Mutations in a nanobody modelled against sporulation protein YabP

A phenylalanine on a strand of the target, sporulation protein YabP from an Oscillospiraceae bacterium, stood out in a site otherwise made largely of aliphatic, polar and acidic residues. Structures and outcomes were computed rather than measured, with each mutation judged by how a structure predictor rated the interface.

Target sequence: MDGGVFMQNNSIAAPQNIVMENRKNLRVSGVKDIDSFTETRIVLSTIMGELVIRGEDLHVTALDAETGDFSMTGNISSCVYSRKSVMDGPIKKLFR

Starting nanobody: QVQLQESGGGLVQPGGSLRLSCAASGRLSSNYVGSWFRQAPGKEREFVAVALGRGGKTFYADSVQGRFTVSRDDAKNTVYLQMNSLKPEDTAVYYCAISQPVGGGGYNEYWGQGTQVTVSS

Predicted starting complex, target first:
């Protein structure tokens, strides 16, 4: 009877958290990959879009490929989602 | 607990090559991050290169891009820095750093004692 069970089972990207402490430490969940890294700029591909981190003396301290947990240190000045979408709508877009 | 031992430093002429090794004792997860830093006399320590997890990407400081290659040999628990086309500006103590996750979003970080690289004509 409970059709909602099938719908609930099909859903949802894991939640994403971003935790910044003292503008020196940053942890981000749901990271797919590091697209670029310099000591002043890190660009992350995440389940919620591209995340751009700017600052000075930035360093990656951990990236867990299985959980997508990312950690870094440095003097952080900003942490901003950018507008970047790789949209390749699968079969669902074919139906209106 | 992990301890790191760097080796491979020395004196080399400009244009020469050296390969630094960073051997880790103890257990490393496959997701560890291996990095190299350097510190020249009178300067702050600076980033050189990073190798992300097994099969992961590598990134380099602009000053060494195209000349240095960082790599990992996980069977030997060792991180390498291949340094080619060396310049006098590369003279520094080179430090290996390894960090790895410990659950709960935390990480452990380990540093070697450093190995001297001197590039002199």
């Amino acid at each position: 009877m409970d059709g909602g069970v099938f719908m609930q089972n099909n859903s949802i990207a894991a939640p994403q958290n971003i935790v910044m402490e003292n503008r020196k430490n940053l942890r981000v969940s749901g990271v797919k990959d590091i697209d670029s890294f310099t000591e002043t700029r890190i660009v992350l591909s995440t389940i919620m879009g591209e995340l751009v981190i700017r600052g000075e003396d930035l360093h990656v301290t951990a990236l867990d490929a299985e959980t997508g947990d990312f950690s870094m240190t440095g003097n952080i000045s900003s942490c901003v989602y950018s507008r970047k979408s790789v949209m390749d709508g699968p079969i669902k877009k074919l139906f209106r | 607990q992990v301890q790191l031992q760097e080796s491979g430093g020395g004196l080399v002429q400009p244009g020469g090559s050296l390969r630094l090794s960073c051997a880790a004792s103890g257990r490393l997860s496959s997701n560890y991050v291996g990095s190299w830093f350097r510190q020249a006399p009178g300067k702050e320590r600076e980033f050189v290169a990073v190798a992300l997890g097994r099969g992961g990407k590598t990134f380099y400081a602009d000053s060494v891009q195209g000349r240095f290659t960082v790599s990992r040999d996980d069977a030997k628990n060792t991180v390498y820095l291949q340094m080619n086309s060396l310049k006098p500006e590369d003279t520094a103590v080179y430090y290996c750093a390894i960090s790895q996750p410990v659950g709960g979003g935390g990480y452990n970080e380990y540093w070697g004692q450093g190995t001297q690289v001197t590039v002199s004509s």

Residues were numbered sequentially along each chain. Target Phe37 lay against binder Phe47, Val50 and Phe59. Each variant was made from the current lead, initially the starting nanobody, and compared with it.

N31G removed a CDR1 side chain that touched and hydrogen-bonded to target Asp64. The variant scored below the start and was dropped. It had no reliable pose, so that bond may have helped position the starting nanobody.

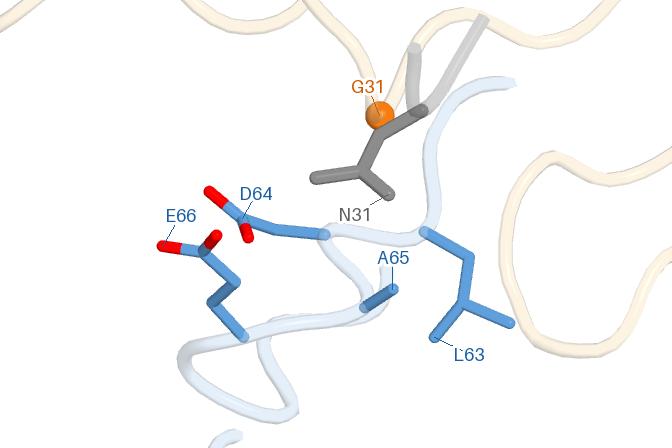
N31G near target Leu63, Asp64, Ala65 and Glu66, with the old side chain gray, the new residue orange and the target blue. In every panel, a dashed line is a polar contact in that particular model; some don't hold up in repeat predictions, and the text doesn't count them.

L52R replaced a CDR2 leucine that rested against target Ile34 and Val60. The modelled interaction became much weaker. No dependable pose emerged, probably because a long, charged side chain suited this hydrophobic patch poorly.

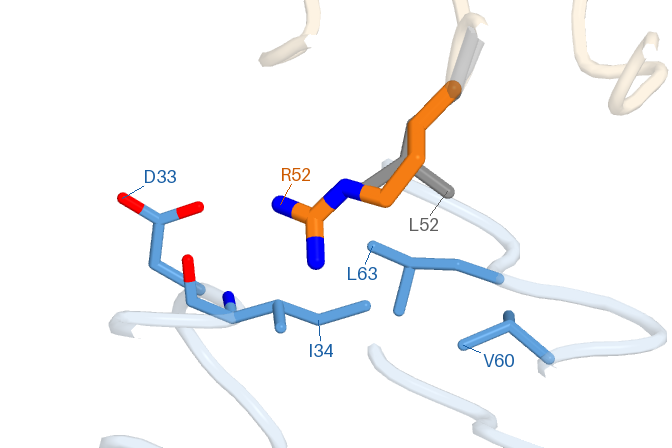
L52R laid onto the earlier pose, with target Asp33, Ile34, Val60 and Leu63.

S29P+N31G+S99T changed binder Ser29, which had no steady contact, Asn31, which bonded to target Asp64, and Ser99, which hydrogen-bonded to the backbone of target Thr61. It scored far below the start and could not be placed reliably. The loss exceeded that of N31G alone but could not be assigned to either added mutation.

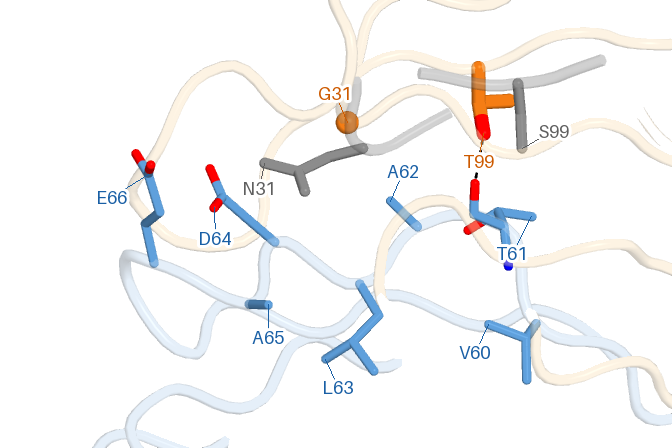
S99T and N31G beside target Val60 through Glu66.

G34A+L52I+Q100G altered binder Gly34, which lacked a steady contact, Leu52, which met target Ile34 and Val60, and Gln100, which grazed target Thr61. The variant outperformed the start in silico and became the current lead. Ile52 kept both partners and also reached target Leu63, while the other two positions gained no contacts. Fuller hydrophobic packing may have helped, although no mutation was isolated.

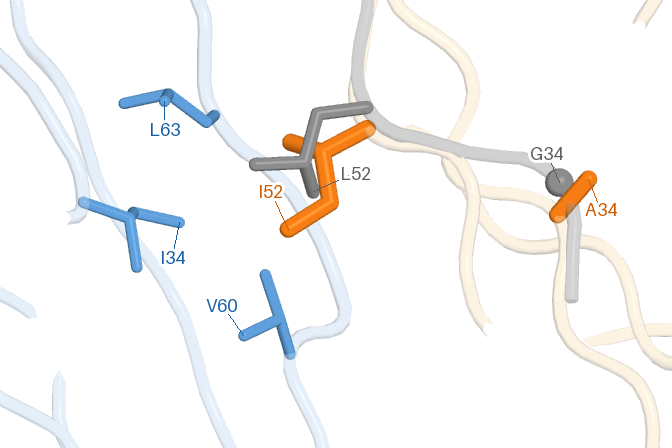
L52I and G34A with target Ile34, Val60 and Leu63.

N31A+V33A+K57R changed binder Asn31 at target Asp64, Val33 against target Val60, Thr61 and Ala62, and Lys57, which formed a salt bridge with target Asp33 and a hydrogen bond to the target Ile34 backbone. The modelled interaction weakened sharply, leaving no trustworthy pose. The two alanines may together have removed too much contact surface.

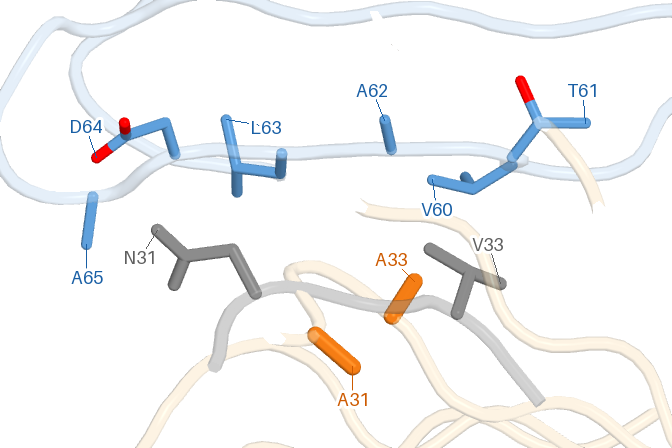
V33A and N31A alongside target Val60 through Ala65.

F59L+G100P replaced binder Phe59, which covered target Ile34, Asp35, Ser36 and Phe37, and Gly100, which brushed target Thr61. This pair scored far below the current lead, and its placement was uncertain. Loss of the flat ring, proline's restriction of the CDR3 backbone, or both could have been responsible.

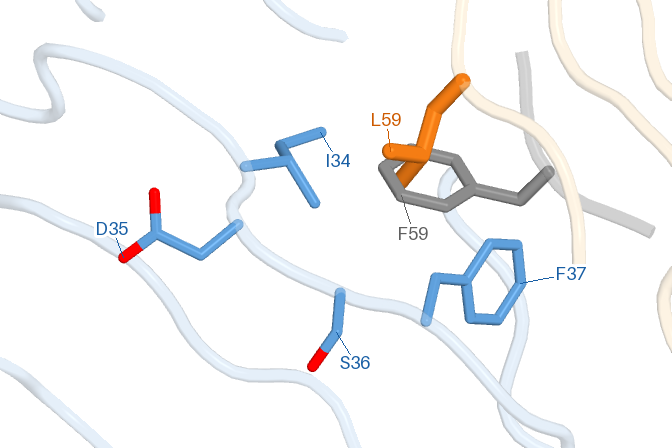
F59L against target Ile34, Asp35, Ser36 and Phe37.

K57R+Y107N exchanged the lysine paired with target Asp33 and the CDR3 tyrosine lying on target Thr61 and Thr73. The variant underperformed in silico. Arg57 preserved the salt bridge and the bond to the target Ile34 backbone, whereas Asn107 made no lasting contact. Lost tyrosine packing was therefore the likelier cause, though it was not tested separately.

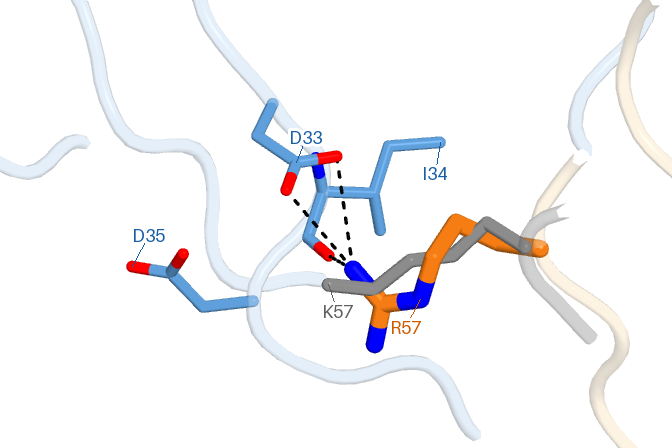
K57R next to target Asp33, Ile34 and Asp35.

F59N put a small amide in place of the binder ring spanning target Ile34 through Phe37. The modelled interaction got much weaker, with no settled pose. Asparagine presumably could not supply the broad nonpolar face that phenylalanine offered this strand.

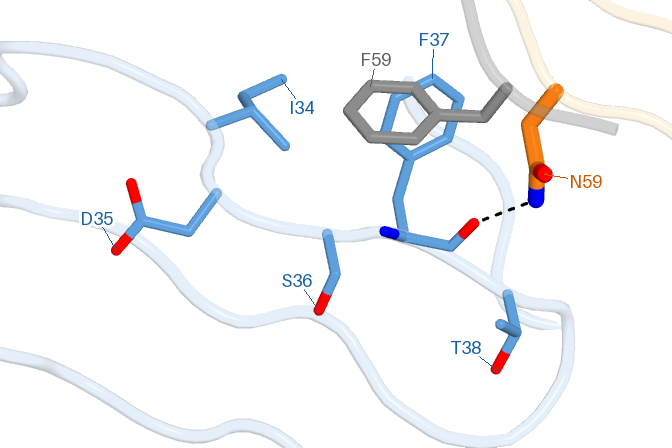
F59N with target Ile34 through Thr38.

N31F swapped the binder's hydrogen-bond partner for target Asp64 for an aromatic residue. It scored below the current lead. Phe31 leaned instead on target Ala65 and Glu66, packing that apparently did not repay the lost polar contact.

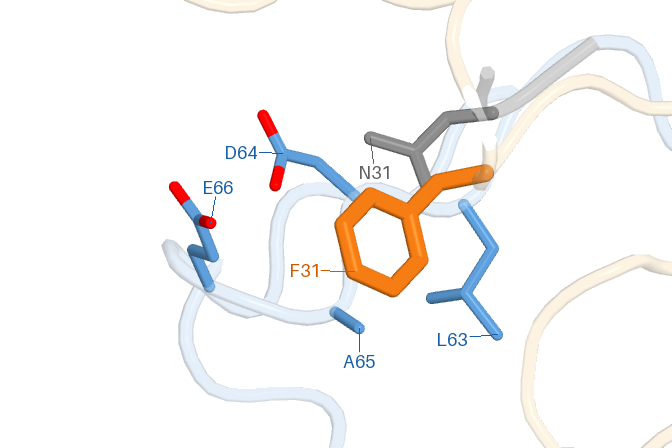
N31F near target Leu63, Asp64, Ala65 and Glu66.

K57V+S99R+Y107F changed binder Lys57 at target Asp33, Ser99 at the target Thr61 backbone, and Tyr107 on target Thr61 and Thr73. It underperformed by a wide margin in silico and yielded no credible pose. Valine could not form a salt bridge, and arginine may have crowded the space serine had occupied.

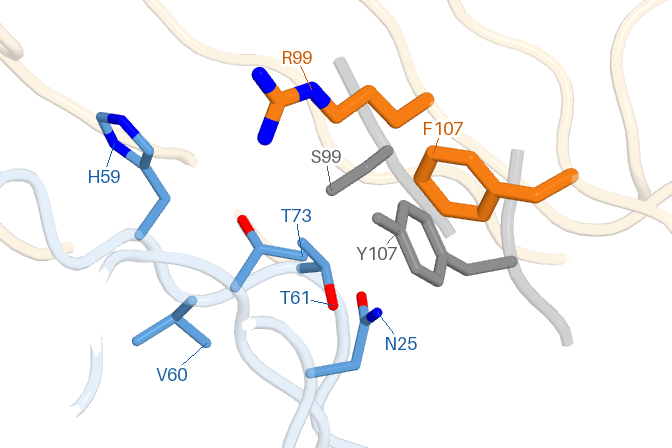
S99R and Y107F among target Asn25, His59, Val60, Thr61 and Thr73.

N31G+S99E replaced the binder side chains that hydrogen-bonded to target Asp64 and Thr61. The result scored far below the current lead, with its position unresolved. Glutamate was longer than serine and lacked its hydroxyl donor, which plausibly contributed.

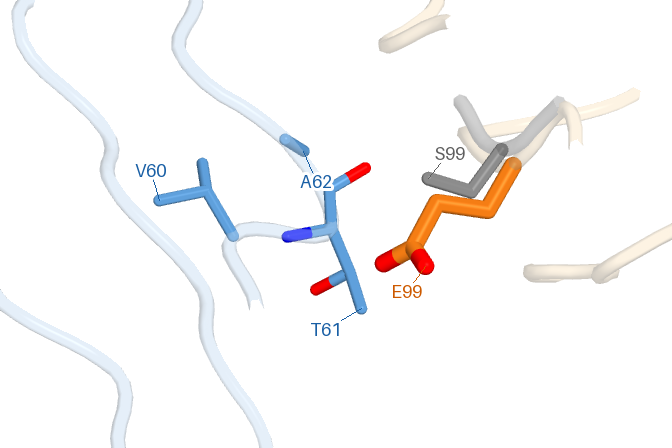
S99E overlaid on the earlier pose, with target Val60, Thr61 and Ala62.

V33I+S99V+Y107I altered three binder residues that all touched target Thr61, with Val33 also meeting target Val60 and Ala62, and Tyr107 target Thr73. A much weaker modelled interaction followed, without a reliable pose. Losing the serine hydroxyl while reshaping the neighboring packing may have spoiled the fit.

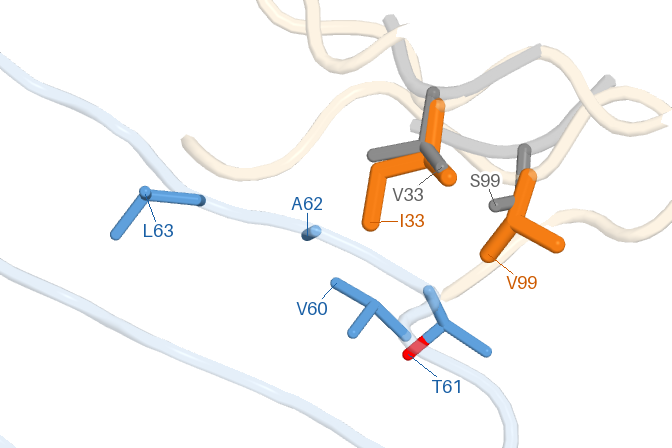
V33I and S99V laid onto the earlier pose, beside target Val60 through Leu63.

F59M+G100Y+Y107S replaced the binder rings over target Ile34 through Phe37 and over target Thr61 and Thr73, along with the glycine that skimmed Thr61. It scored far below the current lead and could not be positioned with confidence. Removing both aromatic contacts was a possible cause, as was the added bulk at binder position 100.

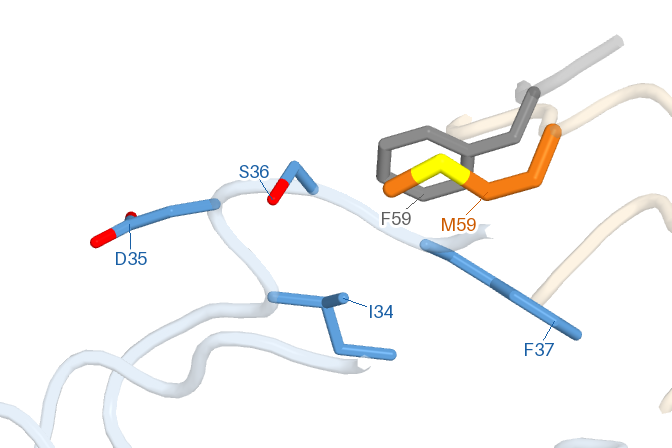
F59M beside target Ile34, Asp35, Ser36 and Phe37.

N31G+V102G removed the side chains of binder Asn31, bonded to target Asp64, and Val102, which had no steady contact. The modelled interaction got stronger, and both mutations were carried forward. Gly31 formed a backbone-to-backbone hydrogen bond with target Leu63, and binder Gly100 gained another with target Thr61. The glycines may have let the loops settle closer to this strand. Because N31G alone had underperformed in the starting nanobody, its effect seemed to depend on the surrounding sequence.

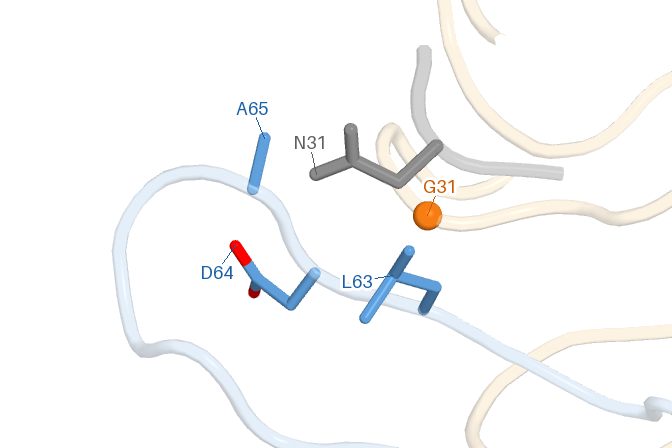
N31G with target Leu63, Asp64 and Ala65.

I52V+S99D shortened the isoleucine touching target Ile34, Val60 and Leu63 and replaced the serine bonded to target Thr61. The variant greatly underperformed the current lead in silico, and no clear pose remained. Thinner hydrophobic packing or a carboxylate facing the target backbone could have explained the loss.

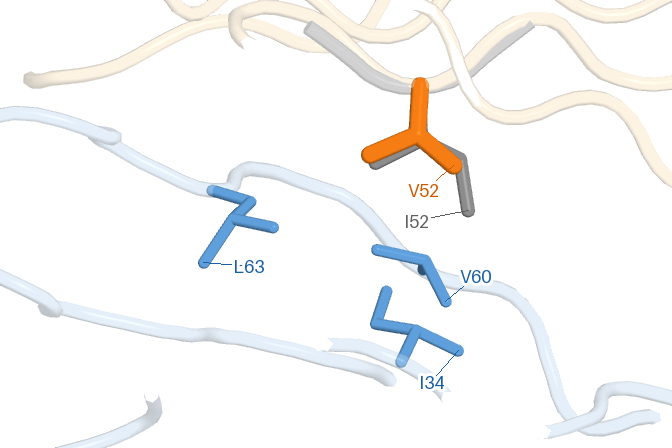
I52V superimposed on the earlier pose, with target Ile34, Val60 and Leu63.

G31N+V33A+I52L restored the starting residues at binder Gly31, bonded to target Leu63, and Ile52, on the hydrophobic patch, and trimmed Val33, which met target Val60 through Ala62. It scored far below the current lead and lacked a dependable pose. Both reversions may have cost contact with target Leu63, while alanine offered less surface than valine.

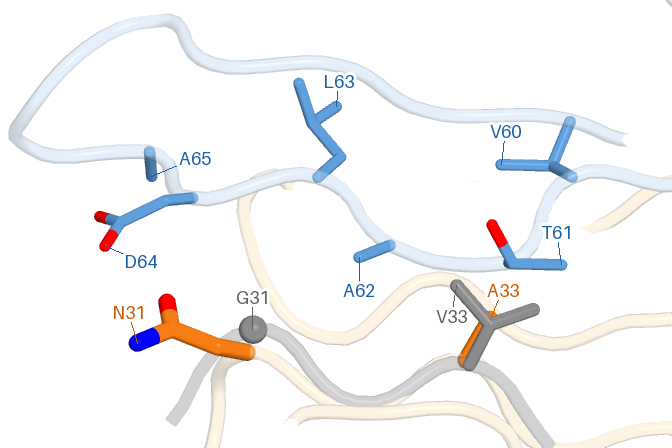
V33A and G31N laid onto the earlier pose, along target Val60 through Ala65.

S99T added a methyl group to the CDR3 serine that touched target Thr61 and hydrogen-bonded to its backbone. The variant scored above the current lead and replaced it. Thr99 made the same contacts, so these did not explain the gain, although branching may have steadied the hydroxyl.

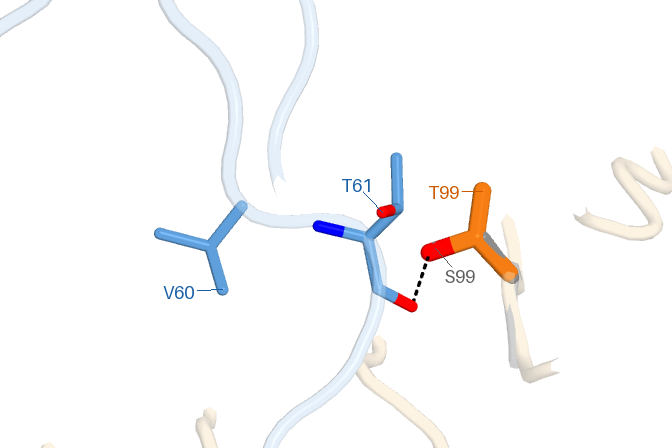
S99T next to target Val60 and Thr61.

F59P+Y107F replaced the binder ring on target Ile34 through Phe37 and removed the hydroxyl from the tyrosine on target Thr61 and Thr73. The modelled interaction became far weaker, with no convincing pose. This matched the other losses of binder Phe59, but a contribution from Y107F could not be excluded.

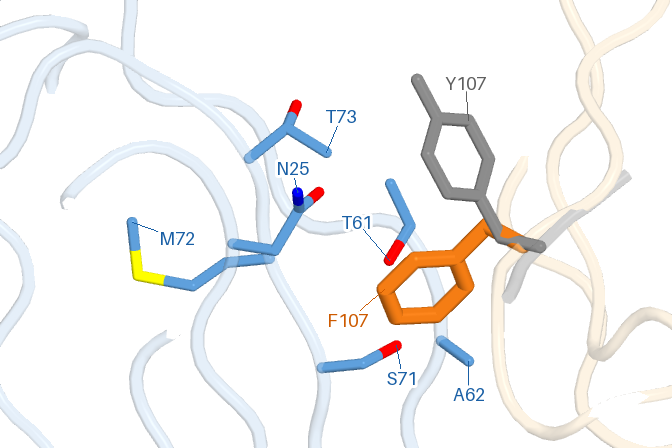
Y107F overlaid on the earlier pose, with target Asn25, Thr61, Ala62 and Ser71 through Thr73.

The best design overall was N31G+G34A+L52I+S99T+Q100G+V102G. It scored far above the start and had a confidently predicted interface.

Final sequence: QVQLQESGGGLVQPGGSLRLSCAASGRLSSGYVASWFRQAPGKEREFVAVAIGRGGKTFYADSVQGRFTVSRDDAKNTVYLQMNSLKPEDTAVYYCAITGPGGGGGYNEYWGQGTQVTVSS

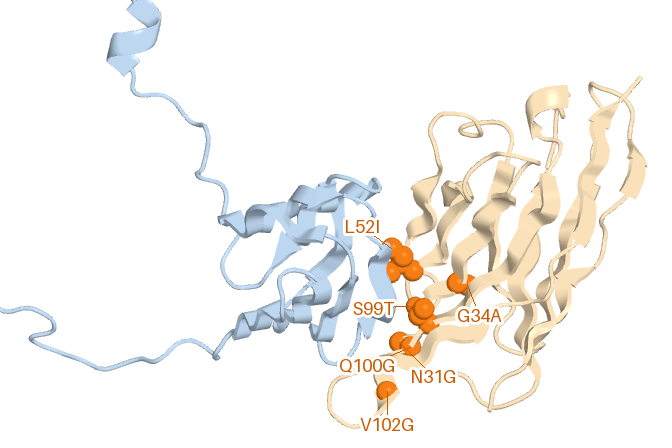
The whole final complex, with the target pale blue, the binder pale orange and side chains that differ from the start as orange spheres.

The predictions favored a binder that engaged two target strands. Along target Asp33 through Phe37, they favored a positive charge at binder position 57 and phenylalanine at 59, supported by binder Phe47 and Val50 against target Phe37. Between the strands, binder position 52 was best served by an aliphatic side chain, with isoleucine reaching target Ile34, Val60 and Leu63.

Along target His59 through Asp64, the preferred binder had valine at 33, a small hydroxyl-bearing residue at 99, with threonine ahead of serine, and tyrosine at 107. Its Gly31 and Gly100, in the company of Gly102, bonded directly to the target backbone, while its Ser30 hydrogen-bonded to target Asp64. The clearest predicted changes to avoid were arginine at binder position 52 and asparagine at 59. Other replacements of binder Phe59, charged residues or valine at 99, and replacements of Val33 or Tyr107 were also disfavored, although these were tested only alongside other mutations.